# Substitutions in a minibinder against a bacterial phosphohistidine phosphatase

The target is a phosphohistidine phosphatase from unclassified Gammaproteobacteria. The site combines a strand near its C-terminus with neighbouring helices and a loop.

Target sequence: MCKDERDLIIVRHAQAEPIAYSGLDFDRTLTGLGEEHAILMARRVMSYDLKIDRFLCSPAIRTKMTALAFSREIGFQENEILYLDELYEGTFQDYLNVLSTLAKNATIIIGHNPAVQDLGNWLCGRHFQDFPPSGMMHLRSSLNQIGNISESDGILLRFEYPEIFKS

Starting minibinder, 83 residues: SEELAEKVAEYVLDEVPDILENDLQGIYTFEHDGQPYDLEVSKRGDKLVVKATAYDDPEDFIMLEFDKDGNVVELDPDGEPIQ

The predicted pose of the binder on its target:
């Protein structure tokens, strides 16, 4: 039955300004288009008919802004978003470790390329060459053992993204 | 097959308000008669093109084009309407 199935939604942060006013990569904010796309993709999550019960995010400003747009649209409490330093400049393996520890029944994780691209491809056994800003993979898996995530264990239900060159 | 084309169109038309209105693109997994297909959804001008490809046979595919009103035509491998 569906109790043993888990959903994972992997999100790359929305389009960001190339440079922050501070000069620090950590501080780069979303563009106006990026903000619009974050809201668009958050509304897509609502159409998935999932009760999101875990929200993991890199602490960079662009990922935080993306996460806040998502939380507001889906009604997830902002103070329950978990910001994890290891997702900022982490590898795909750092993302896997976070998921093996903190994922729940329906988890959103928002991060950066190349890690989110590598993570999605590894979990679903695909080789997508691009994971655009605001790109979103929805995977479903039978995670029968706590802390044990296997290669190609996720079934790709959808991989959606806004048009890259249009508003 | 024609049955496949009908089922793909039915699936996409159920999703058309979300896809066409929101300028989304993507890849969706679709199952027909126990066989998985990848539905690659993209834009061509103001129309939506869907290429449904069997997961285990990249040469086994059909292509459909949808306009803004939800009208559907099948395309040949060169991207031209079959009429």
């Amino acid at each position: 039955m569906c109790k043993d199935e888990r959903d994972l939604i992997i999100v790359r942060h929305a389009q960001a300004e190339p440079i922050a006013y501070s000069g620090l990569d950590f501080d780069r904010t979303l563009t106006g288009l990026g903000e619009e796309h974050a809201i668009l993709m958050a509304r897509r999550v609502m159409s998935y008919d999932l009760k999101i019960d875990r929200f993991l995010c890199s602490p960079a400003i662009r990922t935080k802004m993306t996460a806040l747009a998502f939380s507001r649209e889906i009604g997830f409490q902002e103070n329950e978003i978990l910001y994890l330093d290891e997702l900022y400049e982490g590898t795909f393996q750092d993302y896997l470790n976070v998921l093996s520890t903190l994922a729940k029944n329906a988890t959103i994780i928002i991060g950066h390329n190349p890690a989110v691209q590598d993570l999605g491809n590894w979990l679903c056994g695909r080789h997508f060459q691009d994971f655009p800003p605001s790109g979103m993979m929805h995977l479903r898996s039978s995670l029968n053992q706590i802390g044990n995530i296997s290669e190609s264990d996720g079934i790709l239900l959808r991989f959606e993204y806004p048009e890259i060159f249009k508003s | 097959s024609e049955e496949l084309a009908e089922k793909v169109a039915e699936y996409v038309l159920d999703e058309v308000p979300d896809i066409l209105e929101n300028d989304l693109q993507g890849i969706y997994t679709f199952e027909h008669d126990g066989q998985p297909y990848d539905l690659e959804v993209s834009k061509r001008g103001d129309k939506l093109v869907v290429k449904a490809t069997a997961y285990d046979d990249p040469e086994d595919f059909i292509m459909l084009e949808f306009d803004k009103d939800g009208n559907v035509v099948e395309l040949d491998p060169d991207g031209e309407p079959i009429q």

The binder's first strand pairs with the target through backbone hydrogen bonds to L157, F159 and Y161. Flanking this pairing are the target's helical residues L40, M41 and R44 and its loop residues R126 and F128.

All structures and binding changes here come from computation rather than experiment. Each mutant is made from, and compared with, the best design so far, called the reference.

## D38->Y

Predicted binding is greatly reduced. D38, on the binder's second strand, forms a salt bridge with target R126. Tyrosine still lies against the arginine but has no charge to offer it, which probably explains the loss. A new salt bridge between binder D23 and target K166 does not compensate, and the starting design remains the reference.

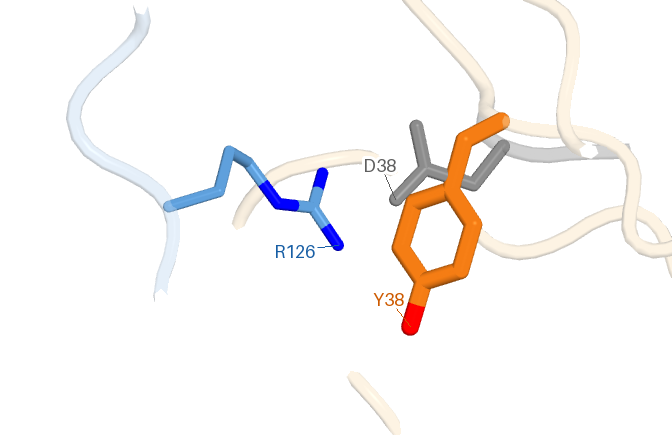
D38->Y beside target R126, with the old side chain gray, the new one orange and target residues blue. Throughout, dashed lines are the polar contacts of just the one model drawn; only those that persist from model to model count as bonds in the text.

## Q25->G/Y55->Q

Predicted affinity increases. In the binder's first strand, glycine keeps the backbone hydrogen bond to target Y161 while giving up glutamine's packing against Y161 and E163. At loop position 55, tyrosine rests against target R126, whereas glutamine only grazes it. Binder K43 also gains a backbone hydrogen bond to target E163. Removing bulk may let the chains settle together, but neither substitution is tested alone. Both are carried forward.

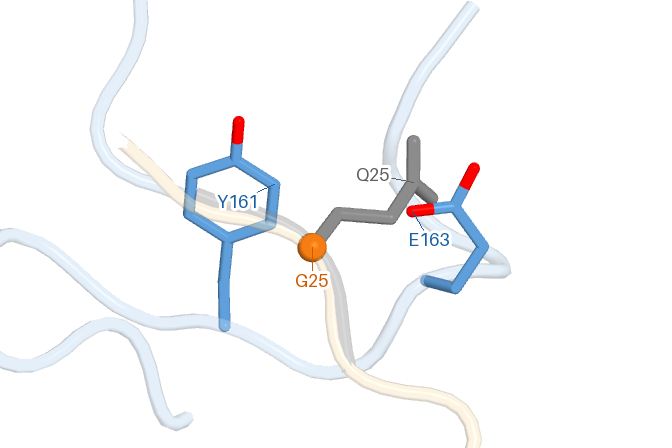
Q25->G with target Y161 and E163.

## I27->W/E40->W

This mutant gives a large predicted loss. In the reference, binder I27 touches target F128 and pairs with the F159 backbone, while second-strand E40 forms a salt bridge with target K166. With both tryptophans, the binder cannot be placed reliably, so its new contacts are unknown. Crowding is a plausible cause, and neither substitution is kept.

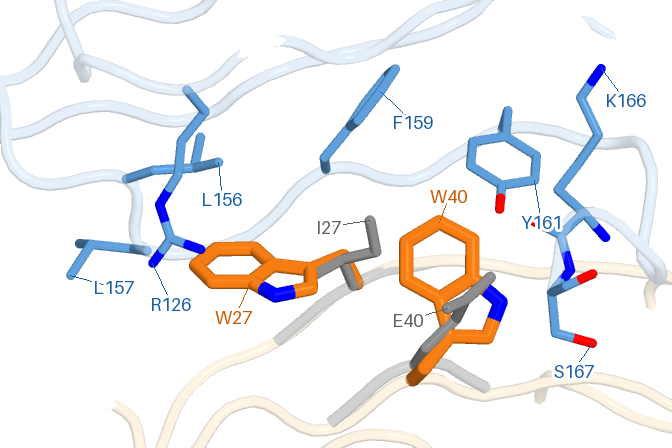
I27->W/E40->W amid target residues including R126, F159, Y161 and K166.

## D18->L/D38->N

Computed binding goes down. D18, on the binder's first helix, trades its salt bridge with target R44 for leucine packing. At position 38, asparagine hydrogen-bonds to target R126 in place of the salt bridge. Both arginines lose a charged partner, a likely cost that cannot be divided between the substitutions. The aspartates stay.

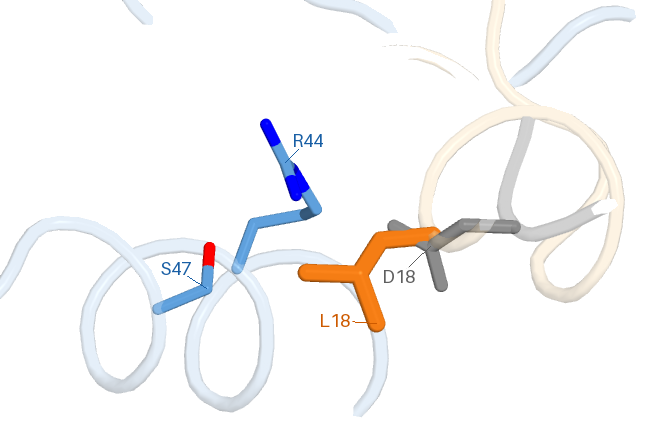
D18->L near target R44 and S47.

## D23->N

Predicted binding is essentially unchanged. This binder loop residue meets target E163 through a hydrogen bond between backbones, which asparagine preserves. The side-chain charge seems to matter little here, and the reference keeps D23.

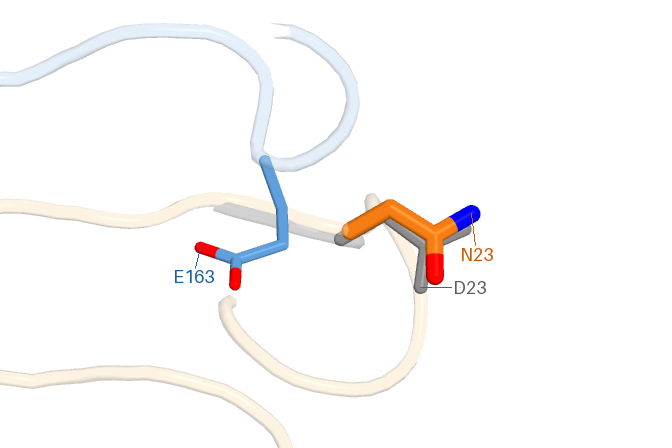
D23->N next to target E163.

## G25->L/G26->F

Predicted affinity decreases sharply. Binder G25 hydrogen-bonds to the backbone of target Y161, and G26 only brushes target F159, E160 and Y161. No dependable bound arrangement emerges for the mutant. Large side chains may keep the strands too far apart to pair, although either substitution could be responsible. Both glycines are retained.

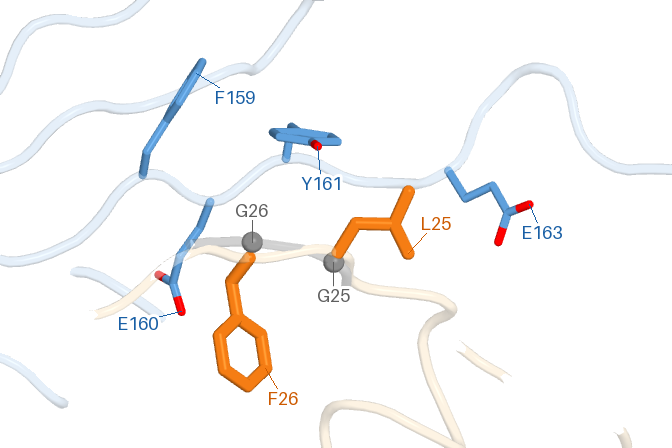
G25->L/G26->F alongside target F159, E160, Y161 and E163.

## I27->T

The result is a large predicted loss. Like isoleucine, threonine touches target F128 and hydrogen-bonds to the F159 backbone, so the list of partners does not explain the drop. The likely difference is contact quality: a smaller, more polar side chain offers the aromatic ring less hydrophobic surface. Binder I27 stays.

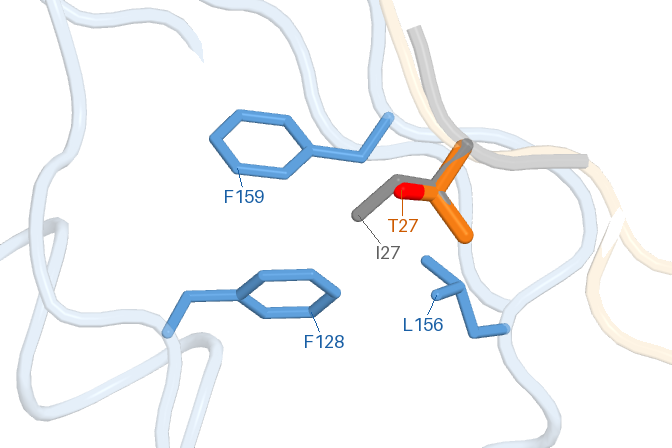
I27->T with target F128, L156 and F159.

## L24->Q/Q55->K

Computed binding goes down steeply. Binder L24, in the first strand, sits against target L40 and R44. Glutamine keeps the R44 contact and adds a hydrogen bond to target E160, but leaves L40. Meanwhile, lysine at 55 puts a positive charge near target R126. Lost hydrophobic contact and charge repulsion could both contribute, and the pair is dropped.

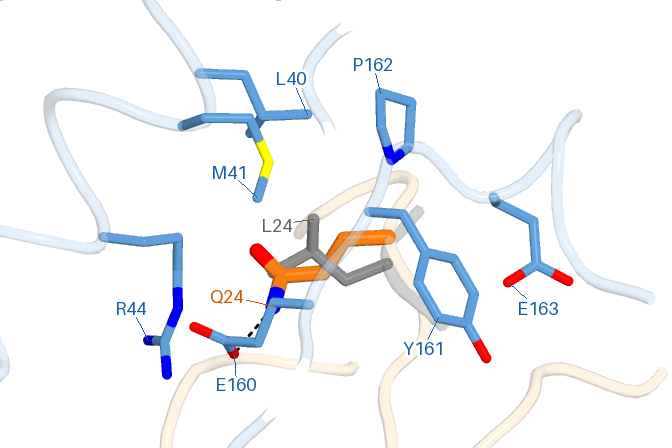
L24->Q among target residues including L40, M41, R44 and E160.

## H32->I

Predicted affinity stays about level. Neither histidine nor isoleucine at this first-strand position makes a persistent contact with the target, which fits the neutral outcome. The reference retains H32.

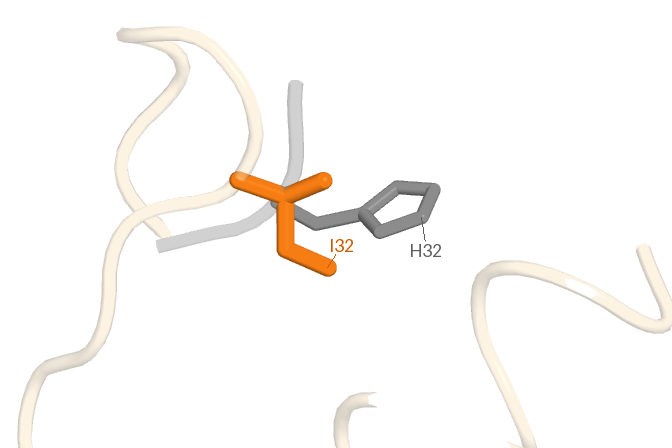
H32->I, with no target residue near enough to be drawn.

## L24->M/I27->E

Predicted binding is strongly reduced. Methionine keeps leucine's contacts with target L40 and R44 and also reaches M41 and E160. Glutamate at 27 preserves the F128 contact and backbone pairing, adding packing against target F159 and a salt bridge to K166. One reading, consistent with I27->T, is that a polar group beside these aromatic rings costs more than the added contacts return. Methionine may share the blame, and neither is adopted.

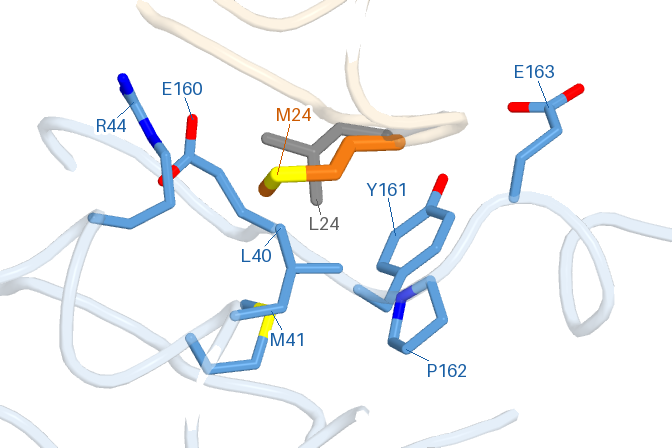
L24->M with nearby target residues including L40, M41, R44 and E160.

## E40->W/S42->N

Here predicted affinity decreases by a wide margin. Both second-strand residues engage target K166 in the reference, E40 by a salt bridge and S42 by packing. Tryptophan instead leans on target F128, and asparagine only skims target Y161 and E163. Binder I27 gains packing against target F159, but letting go of K166 may outweigh that. The reference stands.

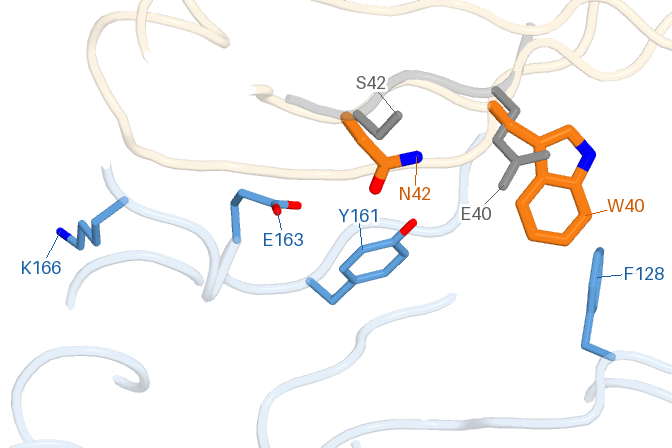
E40->W/S42->N with target F128, Y161, E163 and K166.

## D23->L/D38->N

This pair brings a large predicted loss. Leucine keeps the backbone hydrogen bond to target E163 and reaches target L40, while binder N22 loses its own L40 contact. Asparagine again reduces the salt bridge with target R126 to a hydrogen bond. Every mutant lacking D38 has fared worse, suggesting that its charge matters, though the change around L40 may add to the loss. Neither substitution is kept.

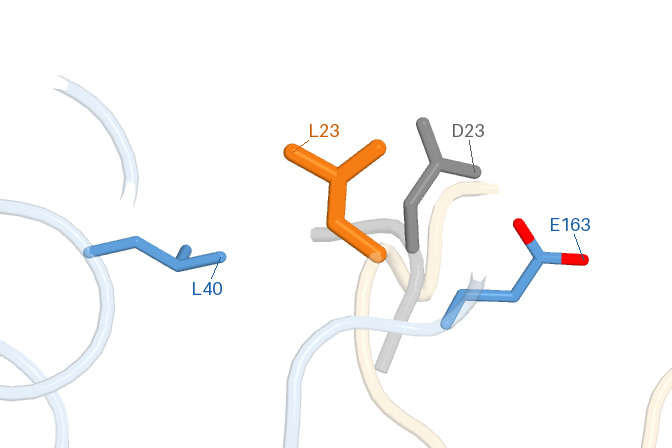
D23->L beside target L40 and E163.

## T29->P/D57->N

Predicted binding is improved. Binder T29 hydrogen-bonds to the backbones of target L156 and L157. Proline, which has neither a hydroxyl nor a backbone NH, gives up those bonds and nestles against L156, while binder I27 gains packing against target F159. Loop position 57 has no lasting target contact before or after. Better hydrophobic fit may be the reason, but a contribution from removing the charge at 57 cannot be excluded. Both substitutions enter the reference.

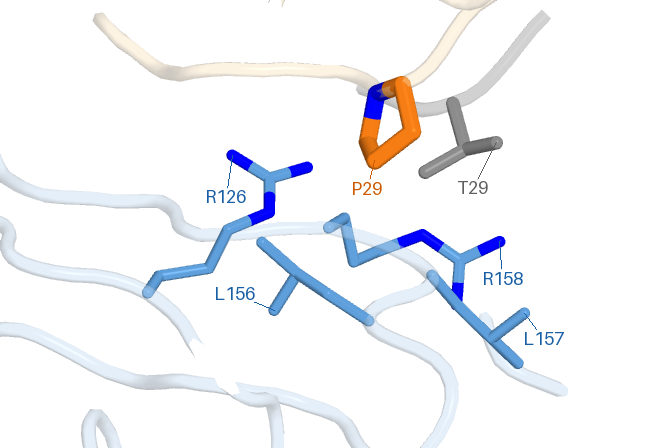
T29->P with target R126, L156, L157 and R158.

## L24->W

Computed binding is about the same. In the current reference, binder L24 contacts target M41 and R44, whereas tryptophan contacts L40, R44 and E160. Elsewhere, binder I27 reaches target Y161 and binder E40 gains hydrogen bonding to target S167, but binder N22 loses target L40. These shifts may roughly cancel, and leucine stays.

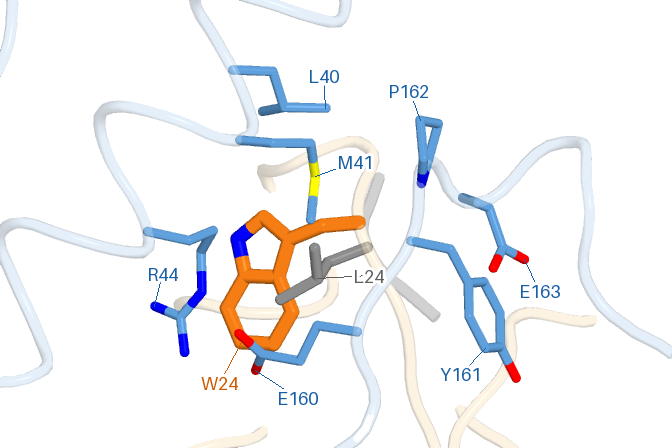
L24->W among target residues including L40, M41, R44 and E160.

## I19->F

This substitution yields a predicted gain. Position 19, in the binder's first helix, makes no sustained target contact with either side chain, so the contacts do not explain the result. Phenylalanine might alter packing within the binder, but that is conjecture. It is carried forward.

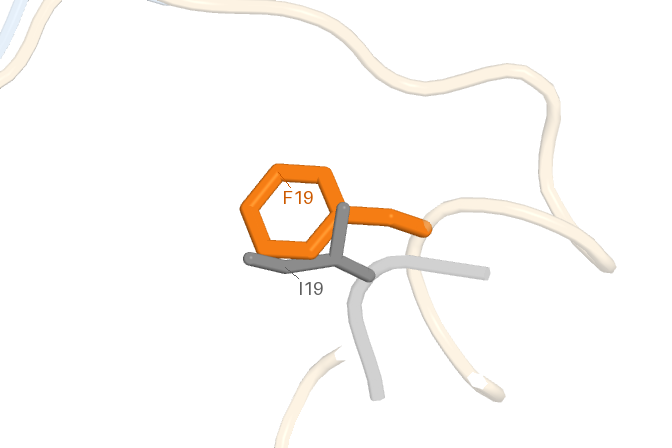
I19->F, with no target residue within drawing range.

## The resulting design

The best design overall carries I19->F/Q25->G/T29->P/Y55->Q/D57->N, and its predicted binding is greatly improved over the start. Its interface is modelled with confidence.

Final sequence: SEELAEKVAEYVLDEVPDFLENDLGGIYPFEHDGQPYDLEVSKRGDKLVVKATAQDNPEDFIMLEFDKDGNVVELDPDGEPIQ

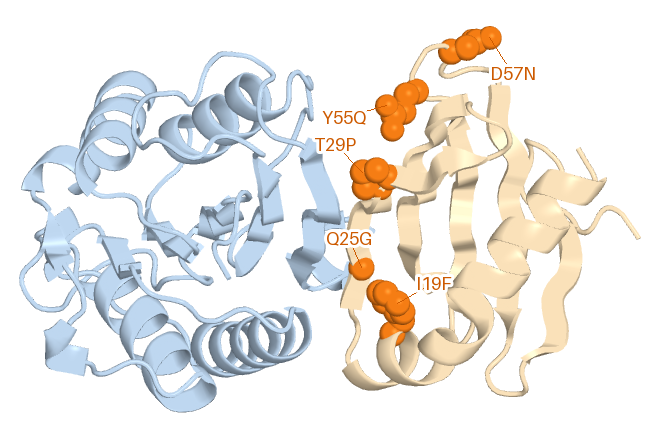
The whole final complex, with the target pale blue, the binder pale orange and side chains that differ from the start as orange spheres.

## What this target wants from a binder

The predictions favor a strand laid along the target's own, with binder positions 23, 25 and 27 bonded backbone to backbone with target E163, Y161 and F159. Binder Y28 lies against target R158 and E160, binder N22 touches target L40, and binder K43 engages target E163, though none of these three is varied.

For side chains, the predictions favor a medium-sized hydrophobic residue at 27, with isoleucine against target F128 and F159. Position 24, facing the target helix around R44, accepts leucine or tryptophan about equally. Acidic residues appear to suit 38, opposite target R126, and less certainly 18 and 40, whose salt bridges are seen in earlier designs. Glycine at 25 and proline at 29 are each favored as part of a pair, while phenylalanine at 19 helps without steady target contact.

The predictions argue against a polar residue at 27 and against removing the charge at 38. On the weaker evidence of paired substitutions, they also discourage very bulky residues across 25 to 27, replacing E40 and S42 together, and placing a positive charge near target R126.